The target is Sulfocyanin-like C-terminal domain-containing protein, from Deinococcus.

Target sequence: MNKTANMLILLTAVGLGTGAAHVNHPPTSHAPLLRSDAAKKTASLSLVAGSNQSNAGLNFNGKHGGQSTLTVPLGWTVELHYRNAGTMPHSVVVVEAPSKGMAQKLPLKFSEASAAFTGAHSKNVTGGVGRTVPTEMVSFTANKAGDYLIACGVTGHALGGQYLKLHVNAQARVATLTEAPVTKL

Starting minibinder sequence: SEEYIKEIKEAIADLEEKLKNLMELIDKYEGKKANGTITTIEDRYLNILMRIYAETKQDYIDAKALLAAVQ

This is the structural model for those sequences.
Amino acid sequence: MNKTANMLILLTAVGLGTGAAHVNHPPTSHAPLLRSDAAKKTASLSLVAGSNQSNAGLNFNGKHGGQSTLTVPLGWTVELHYRNAGTMPHSVVVVEAPSKGMAQKLPLKFSEASAAFTGAHSKNVTGGVGRTVPTEMVSFTANKAGDYLIACGVTGHALGGQYLKLHVNAQARVATLTEAPVTKL
Amino acid sequence: SEEYIKEIKEAIADLEEKLKNLMELIDKYEGKKANGTITTIEDRYLNILMRIYAETKQDYIDAKALLAAVQ
Repeated sequence: MNKTANMLILLTAVGLGTGAAHVNHPPTSHAPLLRSDAAKKTASLSLVAGSNQSNAGLNFNGKHGGQSTLTVPLGWTVELHYRNAGTMPHSVVVVEAPSKGMAQKLPLKFSEASAAFTGAHSKNVTGGVGRTVPTEMVSFTANKAGDYLIACGVTGHALGGQYLKLHVNAQARVATLTEAPVTKL
Repeated sequence: SEEYIKEIKEAIADLEEKLKNLMELIDKYEGKKANGTITTIEDRYLNILMRIYAETKQDYIDAKALLAAVQ
């Protein structure tokens, strides 16, 4: 299987292995995961649950545990082009990030009612849906600044690391997708 | 304070519920393992569930100890 590297992040290596930078390239055969359109105030993210076997399939785009952060300007429309490429049921719901203190861990599951923004969820959040084709578009307005998670709502999945971070930032002028650096070895 | 104690008791109740639901999930996948229907991905997921259970159990133990210390 030929896997493309993250296109919005500086990337110079063939394959998956690094957080190496992705340089600008012509818009031809491999679109980046994120499109930021400041004229339309829209962030569009390709979001694939279980895109590989990383973390027992509990991943989005092969990342887990908040390794990816989507930052969007306050008031922008966010479009998640969601599908499940894995073998287990998955879903997506955008939830408030857990506050610090006694409740430092994620809940075991989420439902549609867990959504922090109107419409910010796929269908069948808690039970999930098996492998999906075509994609499902999840669209919402990021109208409240703060920290959120783009998470799978299926029982045990977010707690097992199936989420990205979402930061809604009143000072941002473009949407970005950033990843945690490789810290060793 | 009395509000702090209430928060600890609520956290303990939440942890107990989480442990119960985690064990139900673990039992489900252990059953699939025992009857030979577990997939490779599900078997790896079972290992993740067992780790989460152990971490949640430790949080529960710590919360019980904290409650005992402040009452």

The structures and binding effects described here, however plausible, are computed predictions and have not been measured.

## Round 1

In the binder's first helix, Lys18 hydrogen-bonds to the target's Leu106 backbone and touches Pro107. In its second, Ile41 meets target Gln53 and Ala56, Asp59 pairs with target Lys105, and Tyr45 lies against target Leu58, Met88 and His157 while hydrogen-bonding to the Thr155 backbone. Does Lys18Arg/Ile41Val/Tyr45Thr/Asp59Asn improve binding?

Result: No, predicted binding is far worse, and the starting design remains the parent sequence. No reliable pose emerges. Losing the aromatic ring and the salt bridge may both matter, but their effects cannot be separated.

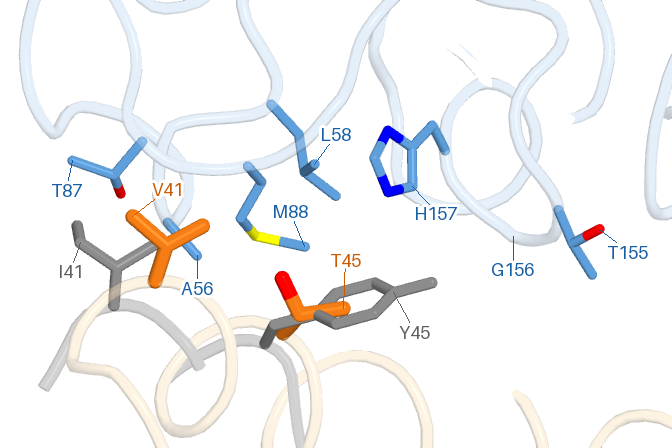
Tyr45Thr and Ile41Val laid onto the parent's pose near target Leu58, Met88 and His157, with old side chains gray, new ones orange and target residues blue. The close-ups each come from a single predicted structure, whose polar contacts are dashed; the text counts only contacts that most of the models share.

## Round 2

Binder Arg44 hydrogen-bonds to target Gln53 and shares target Ala56 with Ile41. Lys18 holds the target's Leu106 backbone, and Leu66 grazes target Met102. Could Lys18Val/Ile41Trp/Arg44Leu/Leu66Ile cost the binder some grip?

Result: Yes, the modelled grip loosens. The binder shifts, putting Trp41 against target Pro89 and Leu44 against target Met88, while Tyr45 leaves target Leu58. The new packing apparently fails to make up for the lost contacts, including the hydrogen bonds from Lys18 and Arg44.

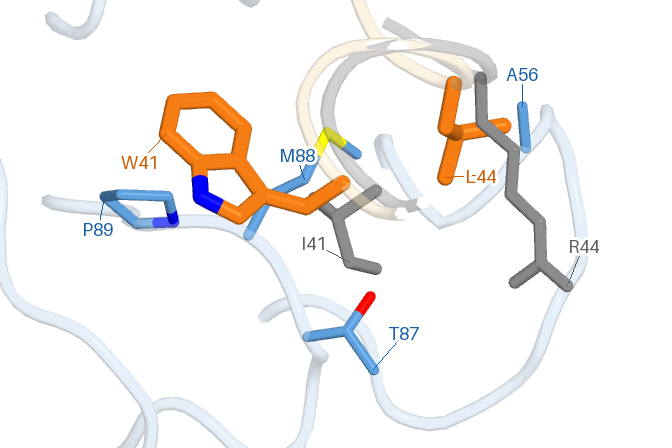
Ile41Trp and Arg44Leu near target Met88 and Pro89, with the old binder laid onto the new pose.

## Round 3

Leu25, in the binder's first helix, rests against target Thr155. Would Leu25Gln disrupt binding?

Result: Yes, predicted binding is severely disrupted, and the binder has no dependable placement. A polar amide may be costly where leucine provides nonpolar packing.

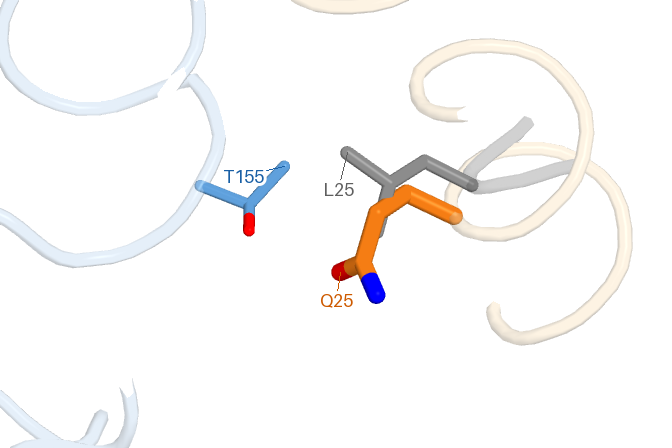
Leu25Gln beside target Thr155.

## Round 4

Binder Leu25 meets target Thr155, Tyr45 covers the patch around target Met88, Ile48 touches target Asn55, and Asp59 pairs with target Lys105. Is Leu25Lys/Tyr45Glu/Ile48Trp/Asp59Phe tolerated without loss of affinity?

Result: No, computed affinity falls sharply. With no trustworthy pose, the cause is uncertain, though charges at packing positions, crowding and the missing salt bridge could all contribute.

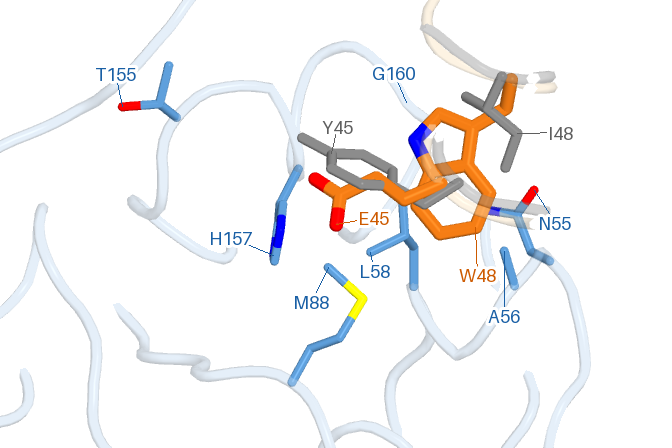
Ile48Trp and Tyr45Glu laid onto the parent's pose near target Asn55, Leu58, Met88 and His157.

## Round 5

Leu15, in the binder's first helix, has no consistent contact with the target. Which label fits Leu15Asp: beneficial, detrimental or neutral?

Result: Beneficial in the prediction, so the edit joins the parent sequence. Asp15 just reaches target Lys105. Although the contact is light, attraction between the opposite charges probably helps.

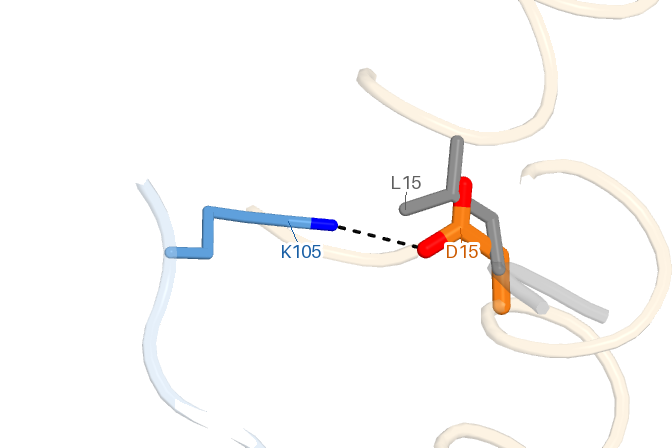
Leu15Asp beside target Lys105.

## Round 6

Along the binder's second helix, Ile41 meets target Gln53 and Ala56, Ile48 meets target Asn55, Ile52 meets target Leu159, and Leu66 brushes target Met102. With Ile41Val/Ile48Thr/Ile52Ala/Leu66Val, is binding tightened or loosened?

Result: Greatly loosened, by the look of the prediction, which gives no convincing pose. Shortening these side chains together probably removes too much nonpolar surface.

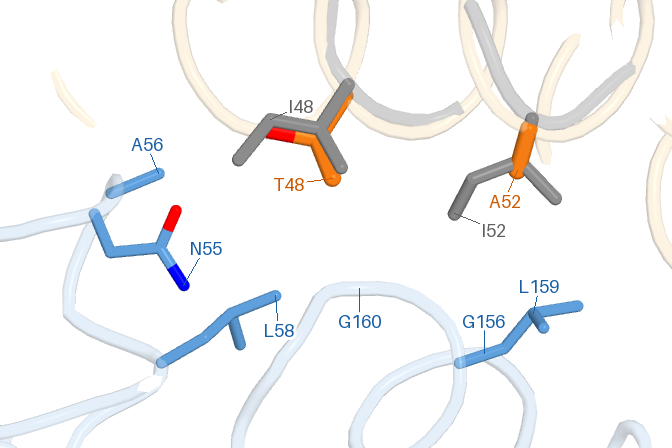
Ile48Thr and Ile52Ala laid onto the parent's pose near target Asn55 and Leu159.

## Round 7

Binder Ile41 sits against Gln53 and Ala56 in a target loop. Does Ile41Leu improve binding?

Result: No, it is predicted to be roughly neutral, and Ile41 stays. Leucine keeps the same partners, suggesting that a nonpolar side chain of this size fits with either branching pattern.

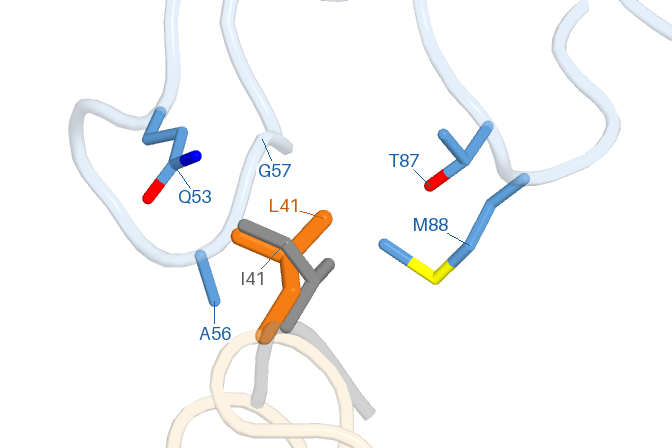
Ile41Leu near target Gln53, Ala56 and Met88.

## Round 8

Asn21, in the binder's first helix, lies against target Leu108. Could Asn21Val cost the binder some grip?

Result: No, the modelled grip tightens, and Val21 enters the parent sequence. It still touches target Leu108, which gains contact with binder Lys18 and loses it with binder Leu22. Valine is likely a better neighbor for leucine because it has no polar amide to strip of water.

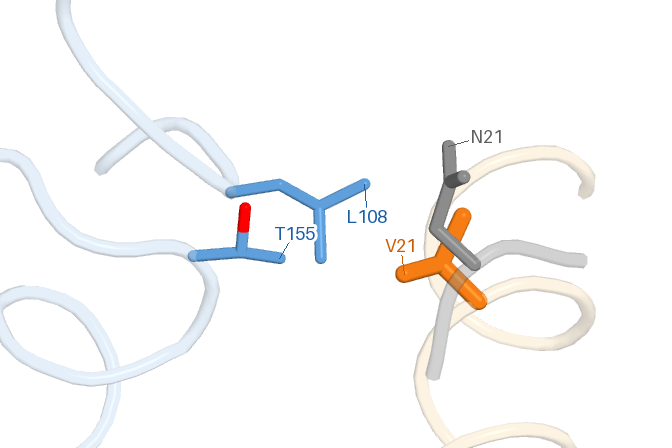
Asn21Val near target Leu108 and Thr155.

## Round 9

Binder Arg44 hydrogen-bonds to target Gln53 and leans on Ala56. Would Arg44Gly disrupt binding?

Result: No, predicted binding looks undisturbed, and the parent sequence is unchanged. Gly44 only skims target Ala56. Arginine's hydrogen bond seems to add little, perhaps because holding a long, flexible side chain still offsets the gain.

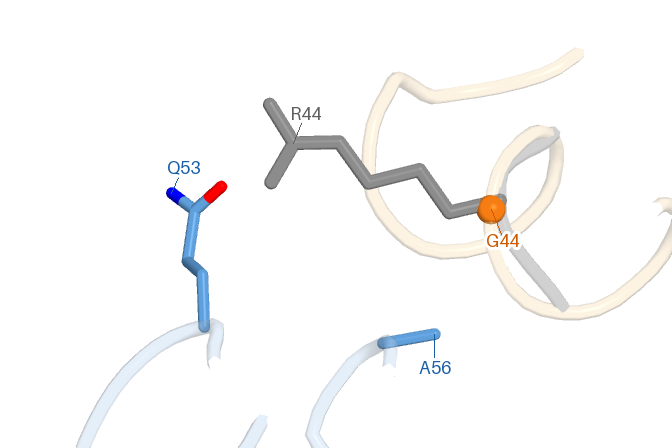
Arg44Gly near target Gln53 and Ala56.

## Round 10

Binder Ile41 presents a nonpolar surface to target Gln53 and Ala56. Is Ile41Ser tolerated without loss of affinity?

Result: No, much of the predicted affinity is lost. Ser41 hydrogen-bonds to target Thr87, and binder Ile48 picks up target Ala56 and Leu58. These contacts apparently cannot replace the nonpolar bulk that isoleucine or leucine supplies at position 41.

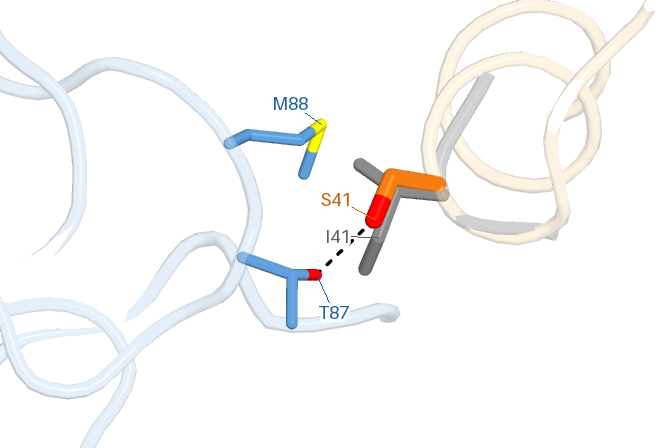
Ile41Ser near target Thr87 and Met88, with the old binder laid onto the new pose.

## Round 11

Binder Ile48 rests on Asn55 in a target loop. Is Ile48Thr best labelled beneficial, detrimental or neutral?

Result: Detrimental to computed binding. Thr48 makes only glancing contact with target Ala56, Leu58 and Gly160, so the smaller, more polar side chain probably underfills the site.

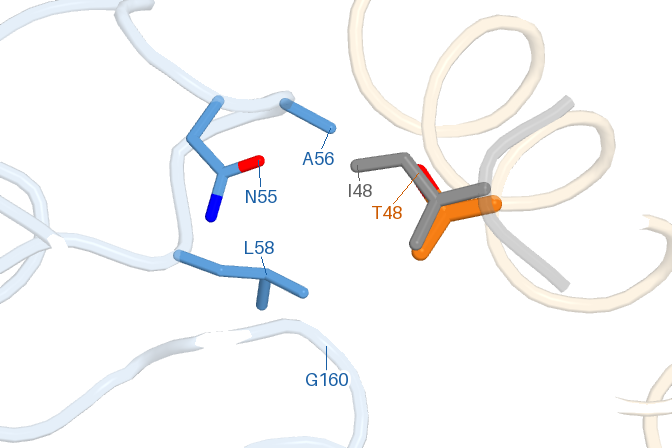
Ile48Thr among target Asn55, Ala56, Leu58 and Gly160.

## Round 12

Ile48Phe puts an aromatic ring where the binder's isoleucine meets target Asn55. With this edit, is binding tightened or loosened?

Result: Loosened a great deal, according to the prediction. Phe48 still meets target Asn55, and binder Tyr45 gains a hydrogen bond to target His157, but binder Ile41 loses target Ala56. The ring may be too bulky to let its neighbors settle.

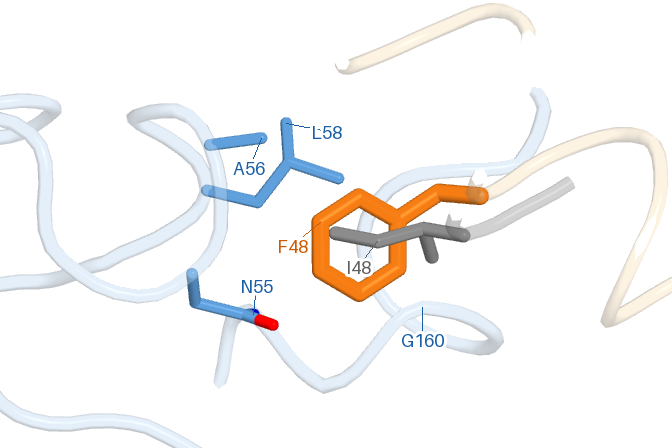
Ile48Phe among target Asn55, Ala56, Leu58 and Gly160.

## Round 13

In the parent sequence, Lys18 engages target Leu106 and Leu108, Leu25 grazes target Thr155, Tyr45 covers target Leu58, Met88 and His157, and Ile52 meets target Leu159. Does Lys18His/Leu25Pro/Tyr45Ile/Ile52Ala improve binding?

Result: No, it makes modelled binding far worse. The binder adopts a different pose in which none of the edited residues keeps a stable target contact. Proline may distort the first helix, compounding the loss of packing elsewhere.

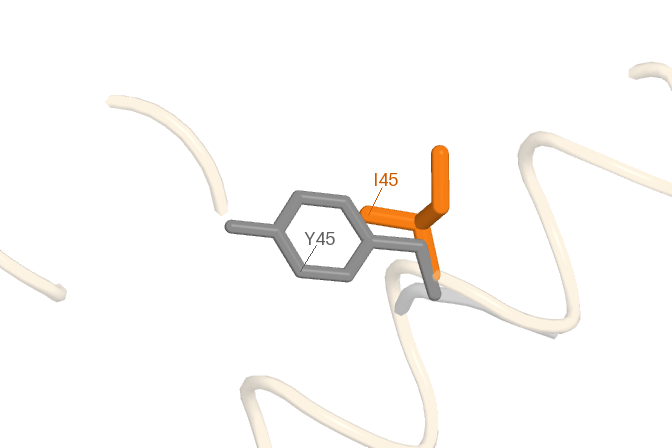
Tyr45Ile with the old binder laid onto the new pose and no target residue close enough to draw.

## Round 14

Binder Arg44 contacts target Gln53 and Ala56, Tyr45 covers the target's Met88 patch, and Ile48 meets target Asn55, while binder Glu55 has no regular partner. Could Arg44Glu/Tyr45Phe/Ile48Ala/Glu55Phe cost the binder some grip?

Result: Yes, the predicted grip loosens drastically. Phe45 preserves the ring's contacts, Glu44 keeps only target Ala56, Phe55 brushes target Gln104, and Ala48 has no lasting contact. A cost from shrinking position 48 would agree with Ile48Thr, but no single edit can be blamed.

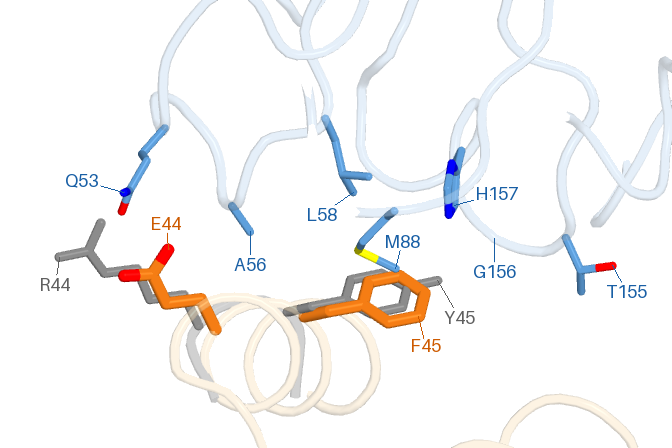
Tyr45Phe and Arg44Glu near target Gln53, Ala56, Leu58, Met88 and His157.

## Round 15

Binder Glu10 and Met23, in the first helix, have no consistent target partners. Arg44 contacts target Gln53 and Ala56, and Ile52 meets target Leu159. Would Glu10Ala/Met23Gly/Arg44Gly/Ile52Leu disrupt binding?

Result: No, it enhances predicted binding, and all four edits are kept. Leu52 stays against target Leu159, Gly44 skims target Ala56, and Ala10 and Gly23 remain unengaged. Arg44Gly alone is about neutral, and the contacts do not explain the gain.

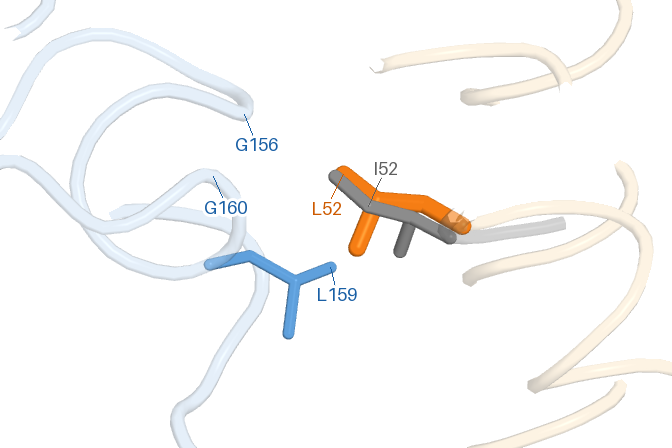
Ile52Leu near target Gly156, Leu159 and Gly160.

## What does this target want from a binder?

The best design carries Glu10Ala/Leu15Asp/Asn21Val/Met23Gly/Arg44Gly/Ile52Leu. It ranks far above the start in predicted binding, with a confidently modelled interface.

Final sequence: SEEYIKEIKAAIADDEEKLKVLGELIDKYEGKKANGTITTIEDGYLNILMRLYAETKQDYIDAKALLAAVQ

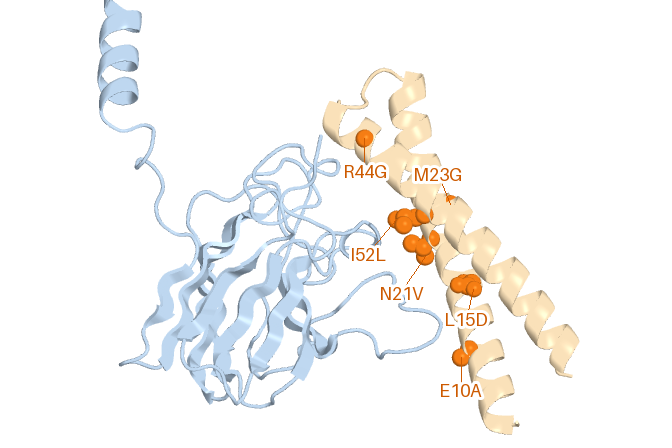
The whole final complex, with the target pale blue, the binder pale orange and side chains that differ from the start as orange spheres.

The predictions favor well-fitted nonpolar packing alongside acidic residues, with binder Asp15 and Asp59 both forming salt bridges to target Lys105. On the first helix, Lys18 hydrogen-bonds to the target's Leu106 backbone, while nonpolar Val21 and Leu22 cover target Leu108. Leucine is strongly preferred to glutamine at binder position 25, although it is not among the final design's main contacts.

On the second helix, they favor isoleucine or leucine at 41 against target Gln53 and Ala56, isoleucine at 48 against target Asn55, and a similar aliphatic residue at 52 against target Leu159. Binder Tyr45 spans target Leu58, Met88 and His157 and hydrogen-bonds to the Thr155 backbone. Tyr45, Lys18 and Asp59 look worth keeping, though each is changed only alongside other edits, whereas Arg44 appears dispensable.

The predictions argue against small polar residues at binder positions 41 and 48, an aromatic ring at 48, and trimming several packing residues at once.